# Mutating a minibinder against a GAF domain-containing protein

The target is a GAF domain-containing protein from unclassified Chloroflexota, possibly just one domain of it.

Target sequence: MIDDKVAFVLMKLSHLAVQRDREAYLRGLIDLCAHATDAERCTVYFVDRAKKELWSRVAARTAIEIRLPLGAGIAGQAALTGETINVPDAYADPRFDRNVDLRSGYRTLNMLVVPVTDTTGRAVIGVLQVLNKRSGPFERRDQMLLERIAESVGPVLAQIPQEQAL

Starting minibinder: MSRRRFLGDSDEDFEKFLRELELFAQFFEVLRKIQKALVKALAEASTEEGREKIWKEAEKLVQEAFKEVVSQ

Predicted starting complex, target first:
């Protein structure tokens, strides 16, 4: 009776809830977000408030760590405002930072970016970014699913930078 | 004629999605409670064998919650 995509998301979240390896956790989260939204790619960014940067621990292609100024690009704007941003045409949006595509050689067409908040709901601690939905721009259902995933993983994502600081 | 069919299909799909979002949120609350209990139990554990038993119990509880939700 439950939709196949919703059942898939619930199953993956159940596996993540007991995943002990933080690298495997992040890879599983990336795969979940891309599948749930039918996106080509997903990036998980963490907020470093002391340095005013976003950074990614796991890149989808090469595991290259990327740092971007807070407020830069769509991901930086979502981190700064705490609001979801759905961009149906990336190169038509003045907020989009083309330099990320230039450095990576990837062409971003559309994107959906969802903030991840801490357990209090007051601070943005990360951002989930999905790129290039195959069937067209990201839809309201995609946004609602990704926002639910962000709520579920927020407590774990808040802990990962602290664990790495040791 | 066929117009009512289109509206009916859309309404049914939307109501199903809303119901599944509610079950989804309930599942999150259960997972969050299990995670809190897991962290507390691991902090109090003194042996590796004790930690492994705690993890296995958490896995069992999560699987039971998942099966309950998807069986609705």
């Amino acid at each position: 009776m439950i939709d196949d995509k919703v059942a898939f998301v619930l199953m993956k979240l159940s596996h993540l809830a007991v995943q002990r390896d933080r690298e495997a956790y992040l890879r599983g989260l990336i795969d979940l977000c891309a599948h749930a939204t039918d996106a080509e790619r997903c990036t998980v960014y963490f907020v470093d408030r002391a340095k005013k940067e976003l950074w990614s621990r796991v890149a989808a292609r090469t595991a290259i760590e990327i740092r971007l100024p807070l407020g830069a690009g769509i991901a930086g704007q979502a981190a700064l405002t705490g609001e979801t941003i759905n961009v149906p045409d990336a190169y038509a949006d003045p907020r989009f930072d083309r330099n990320v595509d230039l450095r990576s050689g990837y062409r971003t067409l559309n994107m959906l970016v969802v903030p991840v908040t801490d357990t209090t709901g007051r601070a943005v601690i990360g951002v989930l970014q999905v790129l290039n939905k195959r069937s067209g721009p990201f839809e309201r259902r995609d946004q609602m699913l990704l926002e639910r995933i962000a709520e579920s993983v927020g407590p774990v994502l808040a802990q990962i930078p602290q664990e790495q600081a040791l | 004629m066929s117009r009512r069919r289109f509206l009916g299909d859309s309404d049914e799909d939307f109501e199903k999605f809303l119901r599944e979002l509610e079950l989804f949120a309930q599942f999150f609350e259960v997972l969050r409670k299990i995670q809190k209990a897991l962290v507390k139990a691991l902090a109090e554990a003194s042996t590796e064998e004790g930690r492994e038993k705690i993890w296995k119990e958490a896995e069992k509880l999560v699987q039971e919650a998942f099966k309950e939700v998807v069986s609705q």

Every structure and effect on binding described here comes from computation, not experiment.

1. The binder's A25 grazes target R148, its F28 rests on target L13, R148 and S152, and its L31 on target L13 and A17. What do A25->L, F28->A and L31->A together do to predicted affinity? They reduce it. L25 now lies against R148, but A28 only brushes S152 and A31 has no steady partner. The lost hydrophobic bulk probably outweighs the gain.

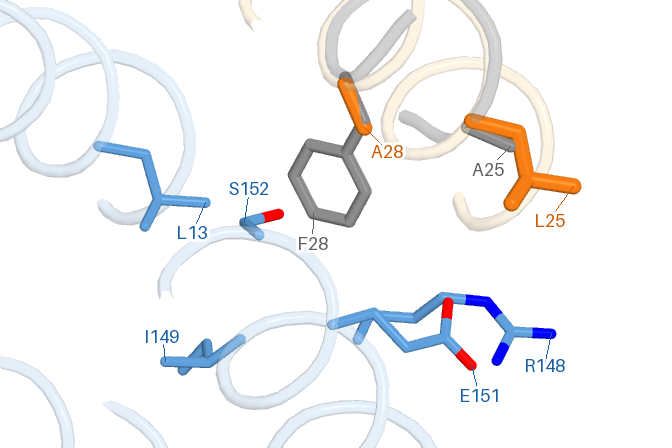
F28->A and A25->L near target L13, R148 and S152, with old side chains gray, new ones orange and target residues blue. Here and below, any dashes link polar atoms that lie close in one sampled model; the text goes by what most predictions agree on, which may be fewer bonds.

2. Binder L21 touches target M144, binder Q35 skims target A17 and V156, and binder E52 forms a salt bridge with target R20. Would the binder be expected to bind better or worse after L21->F, Q35->M and E52->L? Far worse. No reliable pose emerges. Leucine cannot keep the salt bridge, but any of the three mutations could be responsible.

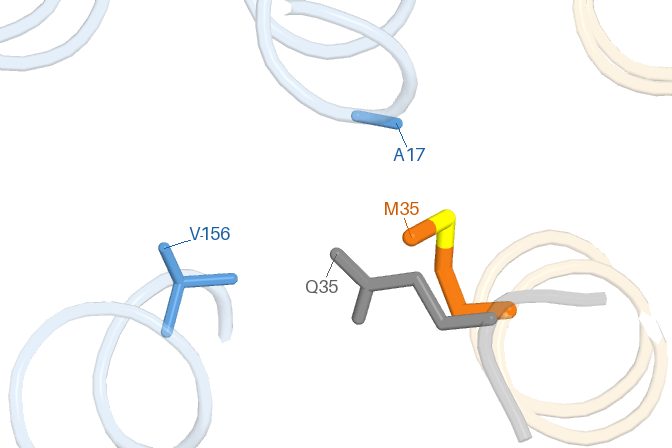
Q35->M beside target A17 and V156.

3. Binder L21 meets target M144, binder V62 sits on target S14 and V18, and binder Q63 just reaches target S14 and H15. Is the variant with L21->M, V62->R and Q63->Y a predicted upgrade or downgrade? A large downgrade. Its placement is uncertain. A long, charged arginine may fit poorly where valine sat, though that mutation is not tested alone.

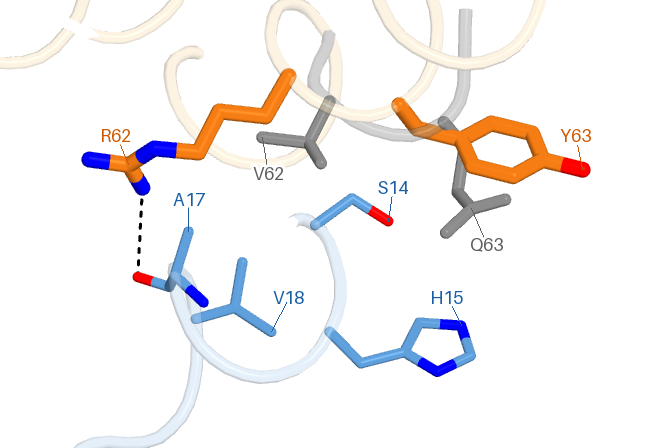
V62->R and Q63->Y near target S14, H15, A17 and V18.

4. Binder W55 covers target V18 and R20. What does W55->H do to modelled affinity? It lowers it. Histidine still touches R20 and hydrogen-bonds to the V18 backbone, but no longer packs against V18. The new bond apparently cannot replace tryptophan's broad surface.

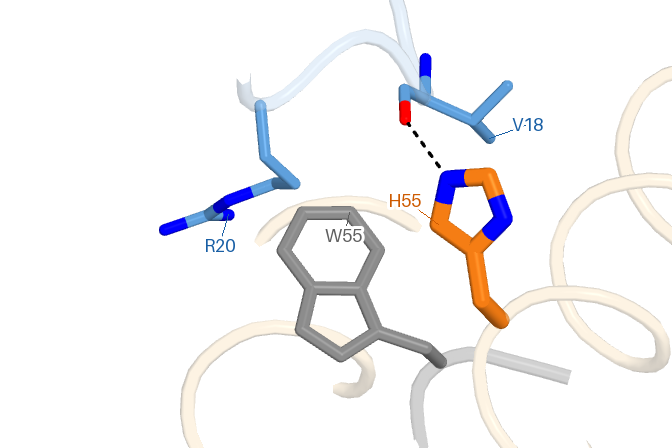
W55->H beside target V18 and R20.

5. Binder K16 grazes target M1 and D3, binder F17 lies on target R141 and M144, and binder F24 on target V9, L10, L13 and R148. Should binding be better or worse after K16->R, F17->D and F24->V? Neither, it is predicted to be similar. D17 forms a salt bridge with R141, R16 sits near that same positive charge, and V24 keeps only V9. Binder L21 and V69 pick up target L145 and L10, respectively, so gains and losses may cancel.

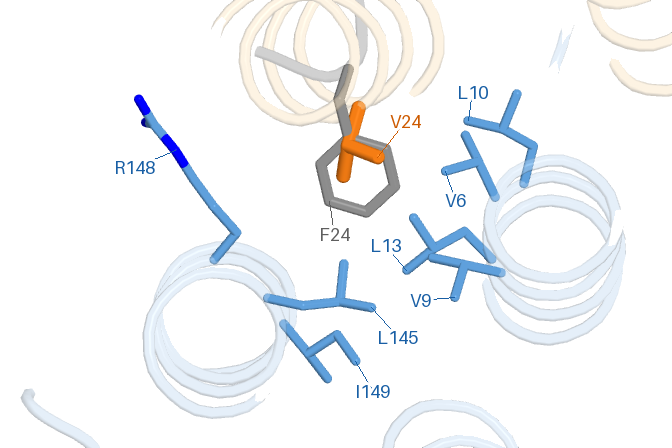
F24->V among target V6, V9, L10, L13, L145 and R148.

6. With binder W55 lying across target V18 and R20, is W55->E an upgrade or a downgrade? A downgrade, by prediction. Glutamate might seem a natural partner for R20, yet it makes no lasting contact, and binder E52 loses its own bridge to that arginine. Opposite charge seems a poor substitute for packing here.

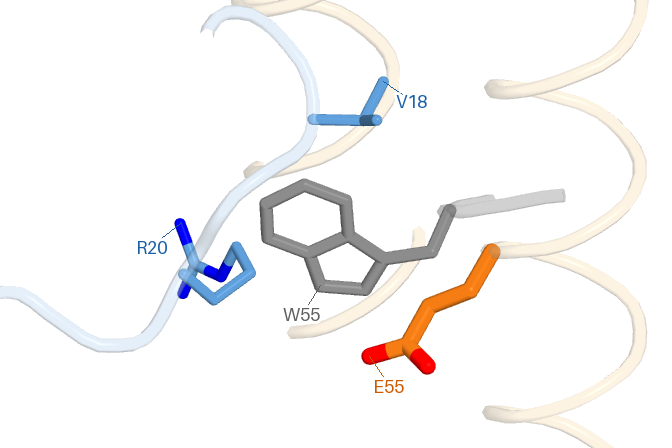
W55->E near target V18 and R20.

7. Binder F27 contacts target L10 and S14. What does F27->L do to computed affinity? It raises it, and this variant becomes the working design. L27 keeps only L10, which binder L23 now touches too. The smaller side chain may let the binder's first helix settle more comfortably around that leucine.

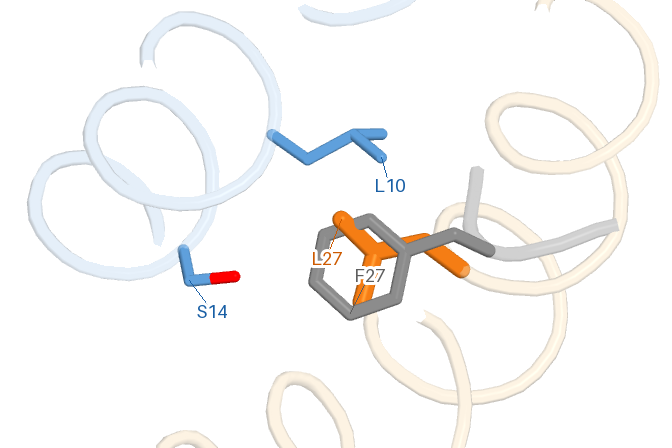
F27->L beside target L10 and S14.

8. In the working design, binder K16 hydrogen-bonds to the backbone of target M1. Is binding expected to be better or worse after K16->N? Worse. Asparagine finds no steady partner, probably because it is too short. Binder L21 also leaves target M144, and binder Q35 leaves target A17.

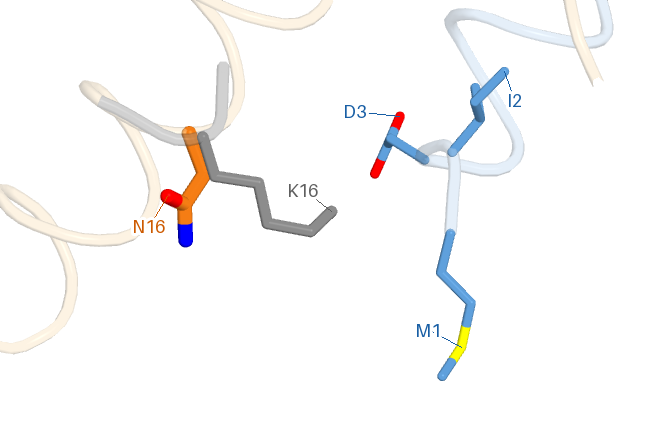
K16->N near target M1, I2 and D3.

9. Binder W55 still rests on target V18 and R20. Is W55->R a modelled upgrade or downgrade? A downgrade. R55 holds no steady contact, and binder E52 and E59 both lose their salt bridges to R20. Binder L38 and L42 reach V18 and R20, respectively, without making up the loss. Like-charge repulsion plausibly compounds the removal of the ring.

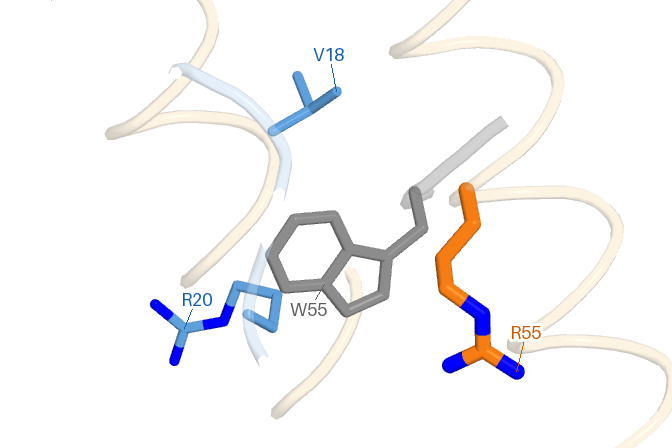
W55->R near target V18 and R20.

10. Binder F24 now nestles among target V6, V9, L10, L13, L145 and R148. What does F24->R do to predicted affinity? It raises it, so the working design now carries L27 and R24. The pose shifts: R24 forms a salt bridge with target D4 while touching V6 and L10, and binder L21 and F28 gain V6. Binder K16 and E20 lose their hydrogen bonds to the target's backbone. The benefit may lie in the whole rearrangement as much as in the new charge pair.

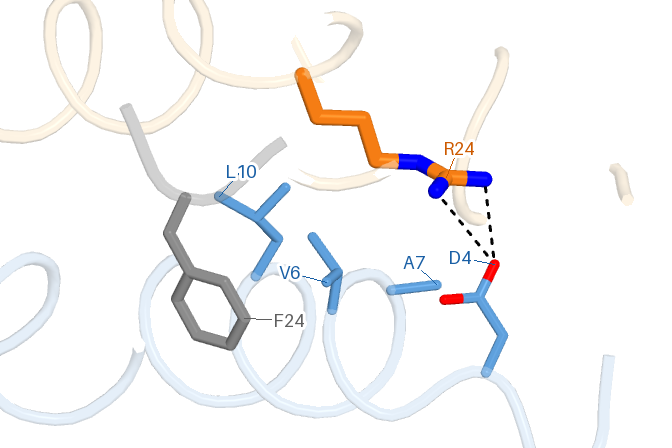
F24->R near target D4, V6, A7 and L10, with the old binder laid onto the new pose.

11. Binder F28 now spans target V6, V9, L10, L13 and R148. Would binding be better or worse after F28->N? Much worse, the prediction says, with no dependable pose. In this arrangement the ring probably anchors the helix on a largely hydrophobic patch that a small amide cannot cover.

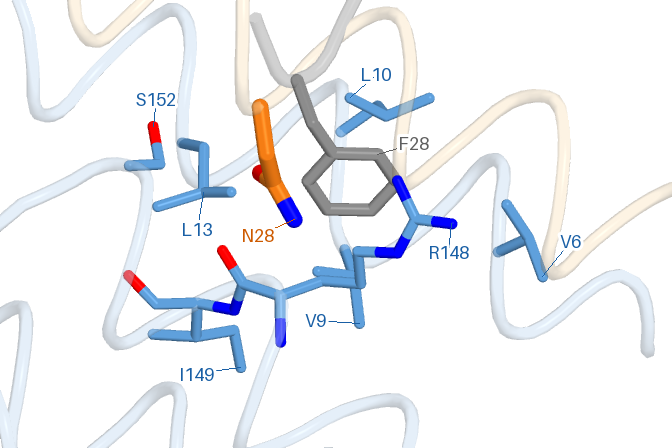
F28->N laid onto the earlier pose, near target V6, V9, L10, L13 and R148.

12. Binder Q35 touches target A17 and V156 and hydrogen-bonds to target Y25 and S152. Is Q35->R a computed upgrade or downgrade? A steep downgrade. The variant cannot be placed with confidence. In this pose, a longer, charged side chain may be unable to reproduce glutamine's hydrogen bonds.

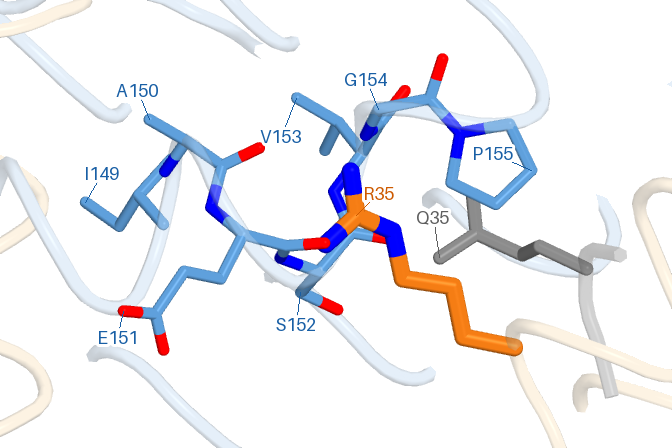
Q35->R laid onto the earlier pose, beside target residues I149 to P155.

13. Binder E52 pairs with target R20. What does E52->V do to expected affinity? It reduces it sharply, leaving no convincing pose. Valine cannot form the salt bridge and is less suited to a helix. Steps 6 and 9 lose that bridge at lower cost, so contacts alone do not explain the size of the drop.

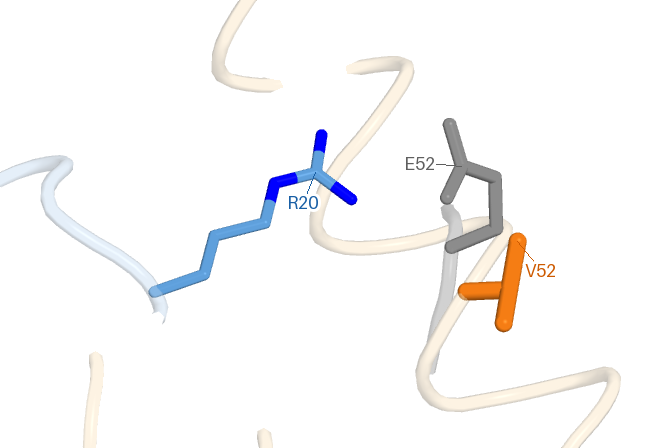
E52->V laid onto the earlier pose, beside target R20.

14. Binder E20 sits near the like charge of target D4, binder R24 bridges to D4 and touches target V6 and L10, and binder F28 covers target V6, V9, L10, L13 and R148. Is binding predicted to be better or worse after E20->S, R24->L and F28->N? Better, and all three join L27 in the working design. S20 hydrogen-bonds to the backbone of target D3, L24 packs against V6, V9, L10 and R148, and N28 hydrogen-bonds to target S152 and the R148 backbone. Leucine may take over the hydrophobic role, freeing position 28 to be polar, while serine removes a repulsion. No mutation earns the credit alone, but the contrast with step 11 shows that F28->N depends on its neighbours.

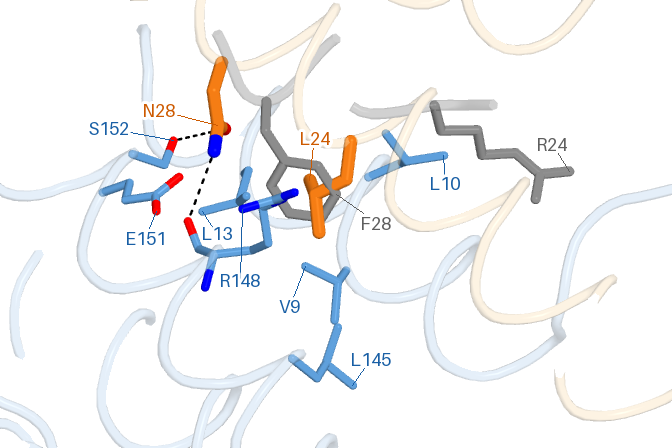
F28->N and R24->L among target V9, L10, L13, R148 and S152.

15. Binder Q35 now touches only target V156. On this background, is Q35->R an upgrade or a downgrade? Neither; it is modelled as a sideways move and is not kept. R35 retains V156 and hydrogen-bonds to target Q159, while binder L31 loses target L13. Unlike in step 12, glutamine has no hydrogen bonds to the target to give up, which may explain the tolerance.

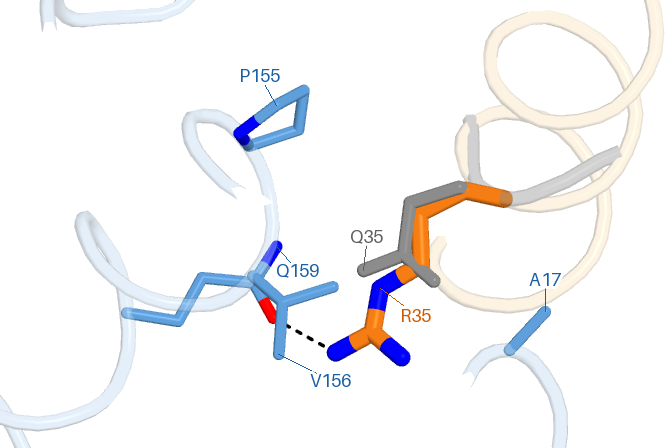
Q35->R near target A17, P155, V156 and Q159.

16. Binder F14 has no steady hold on the target. What does F14->W do to predicted affinity? It leaves it about the same, so F14 stays. Tryptophan reaches target R141 and M144, but binder F17 already covers both, so the extra contact may add little.

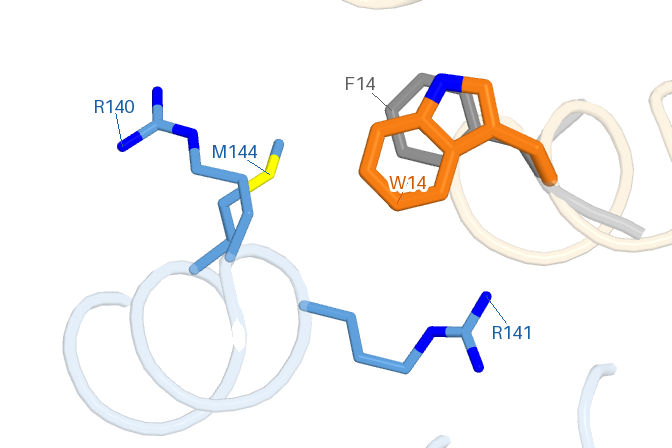
F14->W beside target R140, R141 and M144.

17. Binder R3 makes no lasting contact with the target. Would binding be better or worse after R3->E? Neither, it is expected to be similar, and the working design is unchanged. E3 finds no partner either, so the charge reversal is probably too remote to matter.

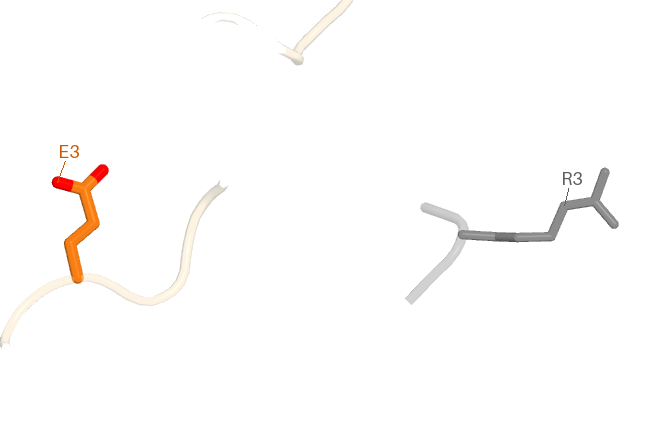
R3->E with the old binder laid onto the new pose and no target residue close enough to draw.

18. Binder L27 touches target L10, binder W55 covers target V18 and R20, and binder F66 lies on target L10, M11 and S14. Is the variant with L27->V, W55->D and F66->L a predicted upgrade or downgrade? A large downgrade. V27 and L66 touch only L10. D55 forms a salt bridge with R20, but binder E52 and E59 lose theirs. Shrinking three hydrophobic side chains probably sacrifices too much packing, though their shares cannot be separated.

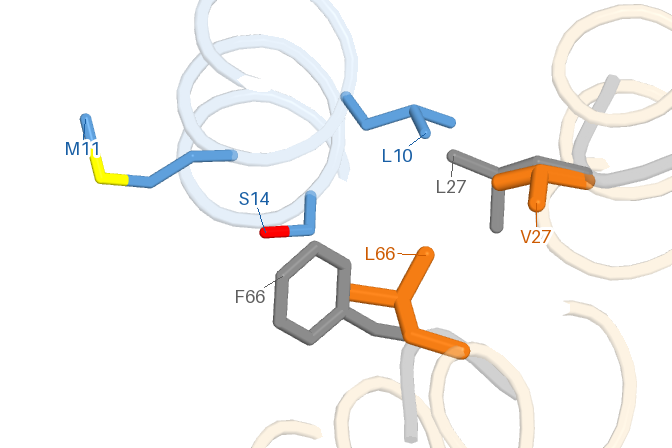
F66->L and L27->V near target L10, M11 and S14.

The best design overall comes from step 14 and differs from the start by E20->S, F24->L, F27->L and F28->N. It is predicted to bind far better than the starting design, with a confidently modelled interface.

Final sequence: MSRRRFLGDSDEDFEKFLRSLELLAQLNEVLRKIQKALVKALAEASTEEGREKIWKEAEKLVQEAFKEVVSQ

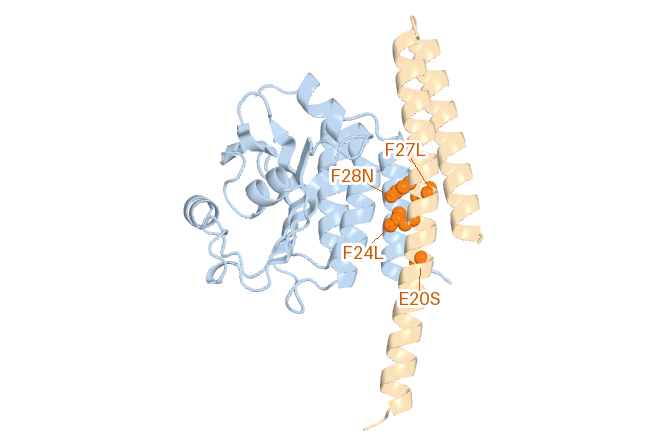
The final complex, with the target pale blue, the binder pale orange and side chains that differ from the start as orange spheres.

For this target, the predictions favor hydrophobic coverage of its helix from V6 to V18. The binder's first helix supplies leucines at 24, 27 and 31, and its second supplies V62 and F66. Binder F17 and L21 extend that coverage to target M144.

Around this core they favor well-placed polar groups: a long K16 by the target's N-terminus, a small S20 at the backbone of target D3, and N28 at target S152, the last supported only in company with S20 and L24. At target R20 they favor tryptophan at binder position 55, with glutamates at 52 and 59.

They argue against replacing W55 with histidine or a charged residue, making position 52 hydrophobic, shortening K16 to asparagine, or stripping bulk from position 28 without compensation nearby. Binder positions 3 and 14 tolerate the mutations tried, while position 35 accepts arginine only in the pose where its glutamine makes no hydrogen bonds to the target.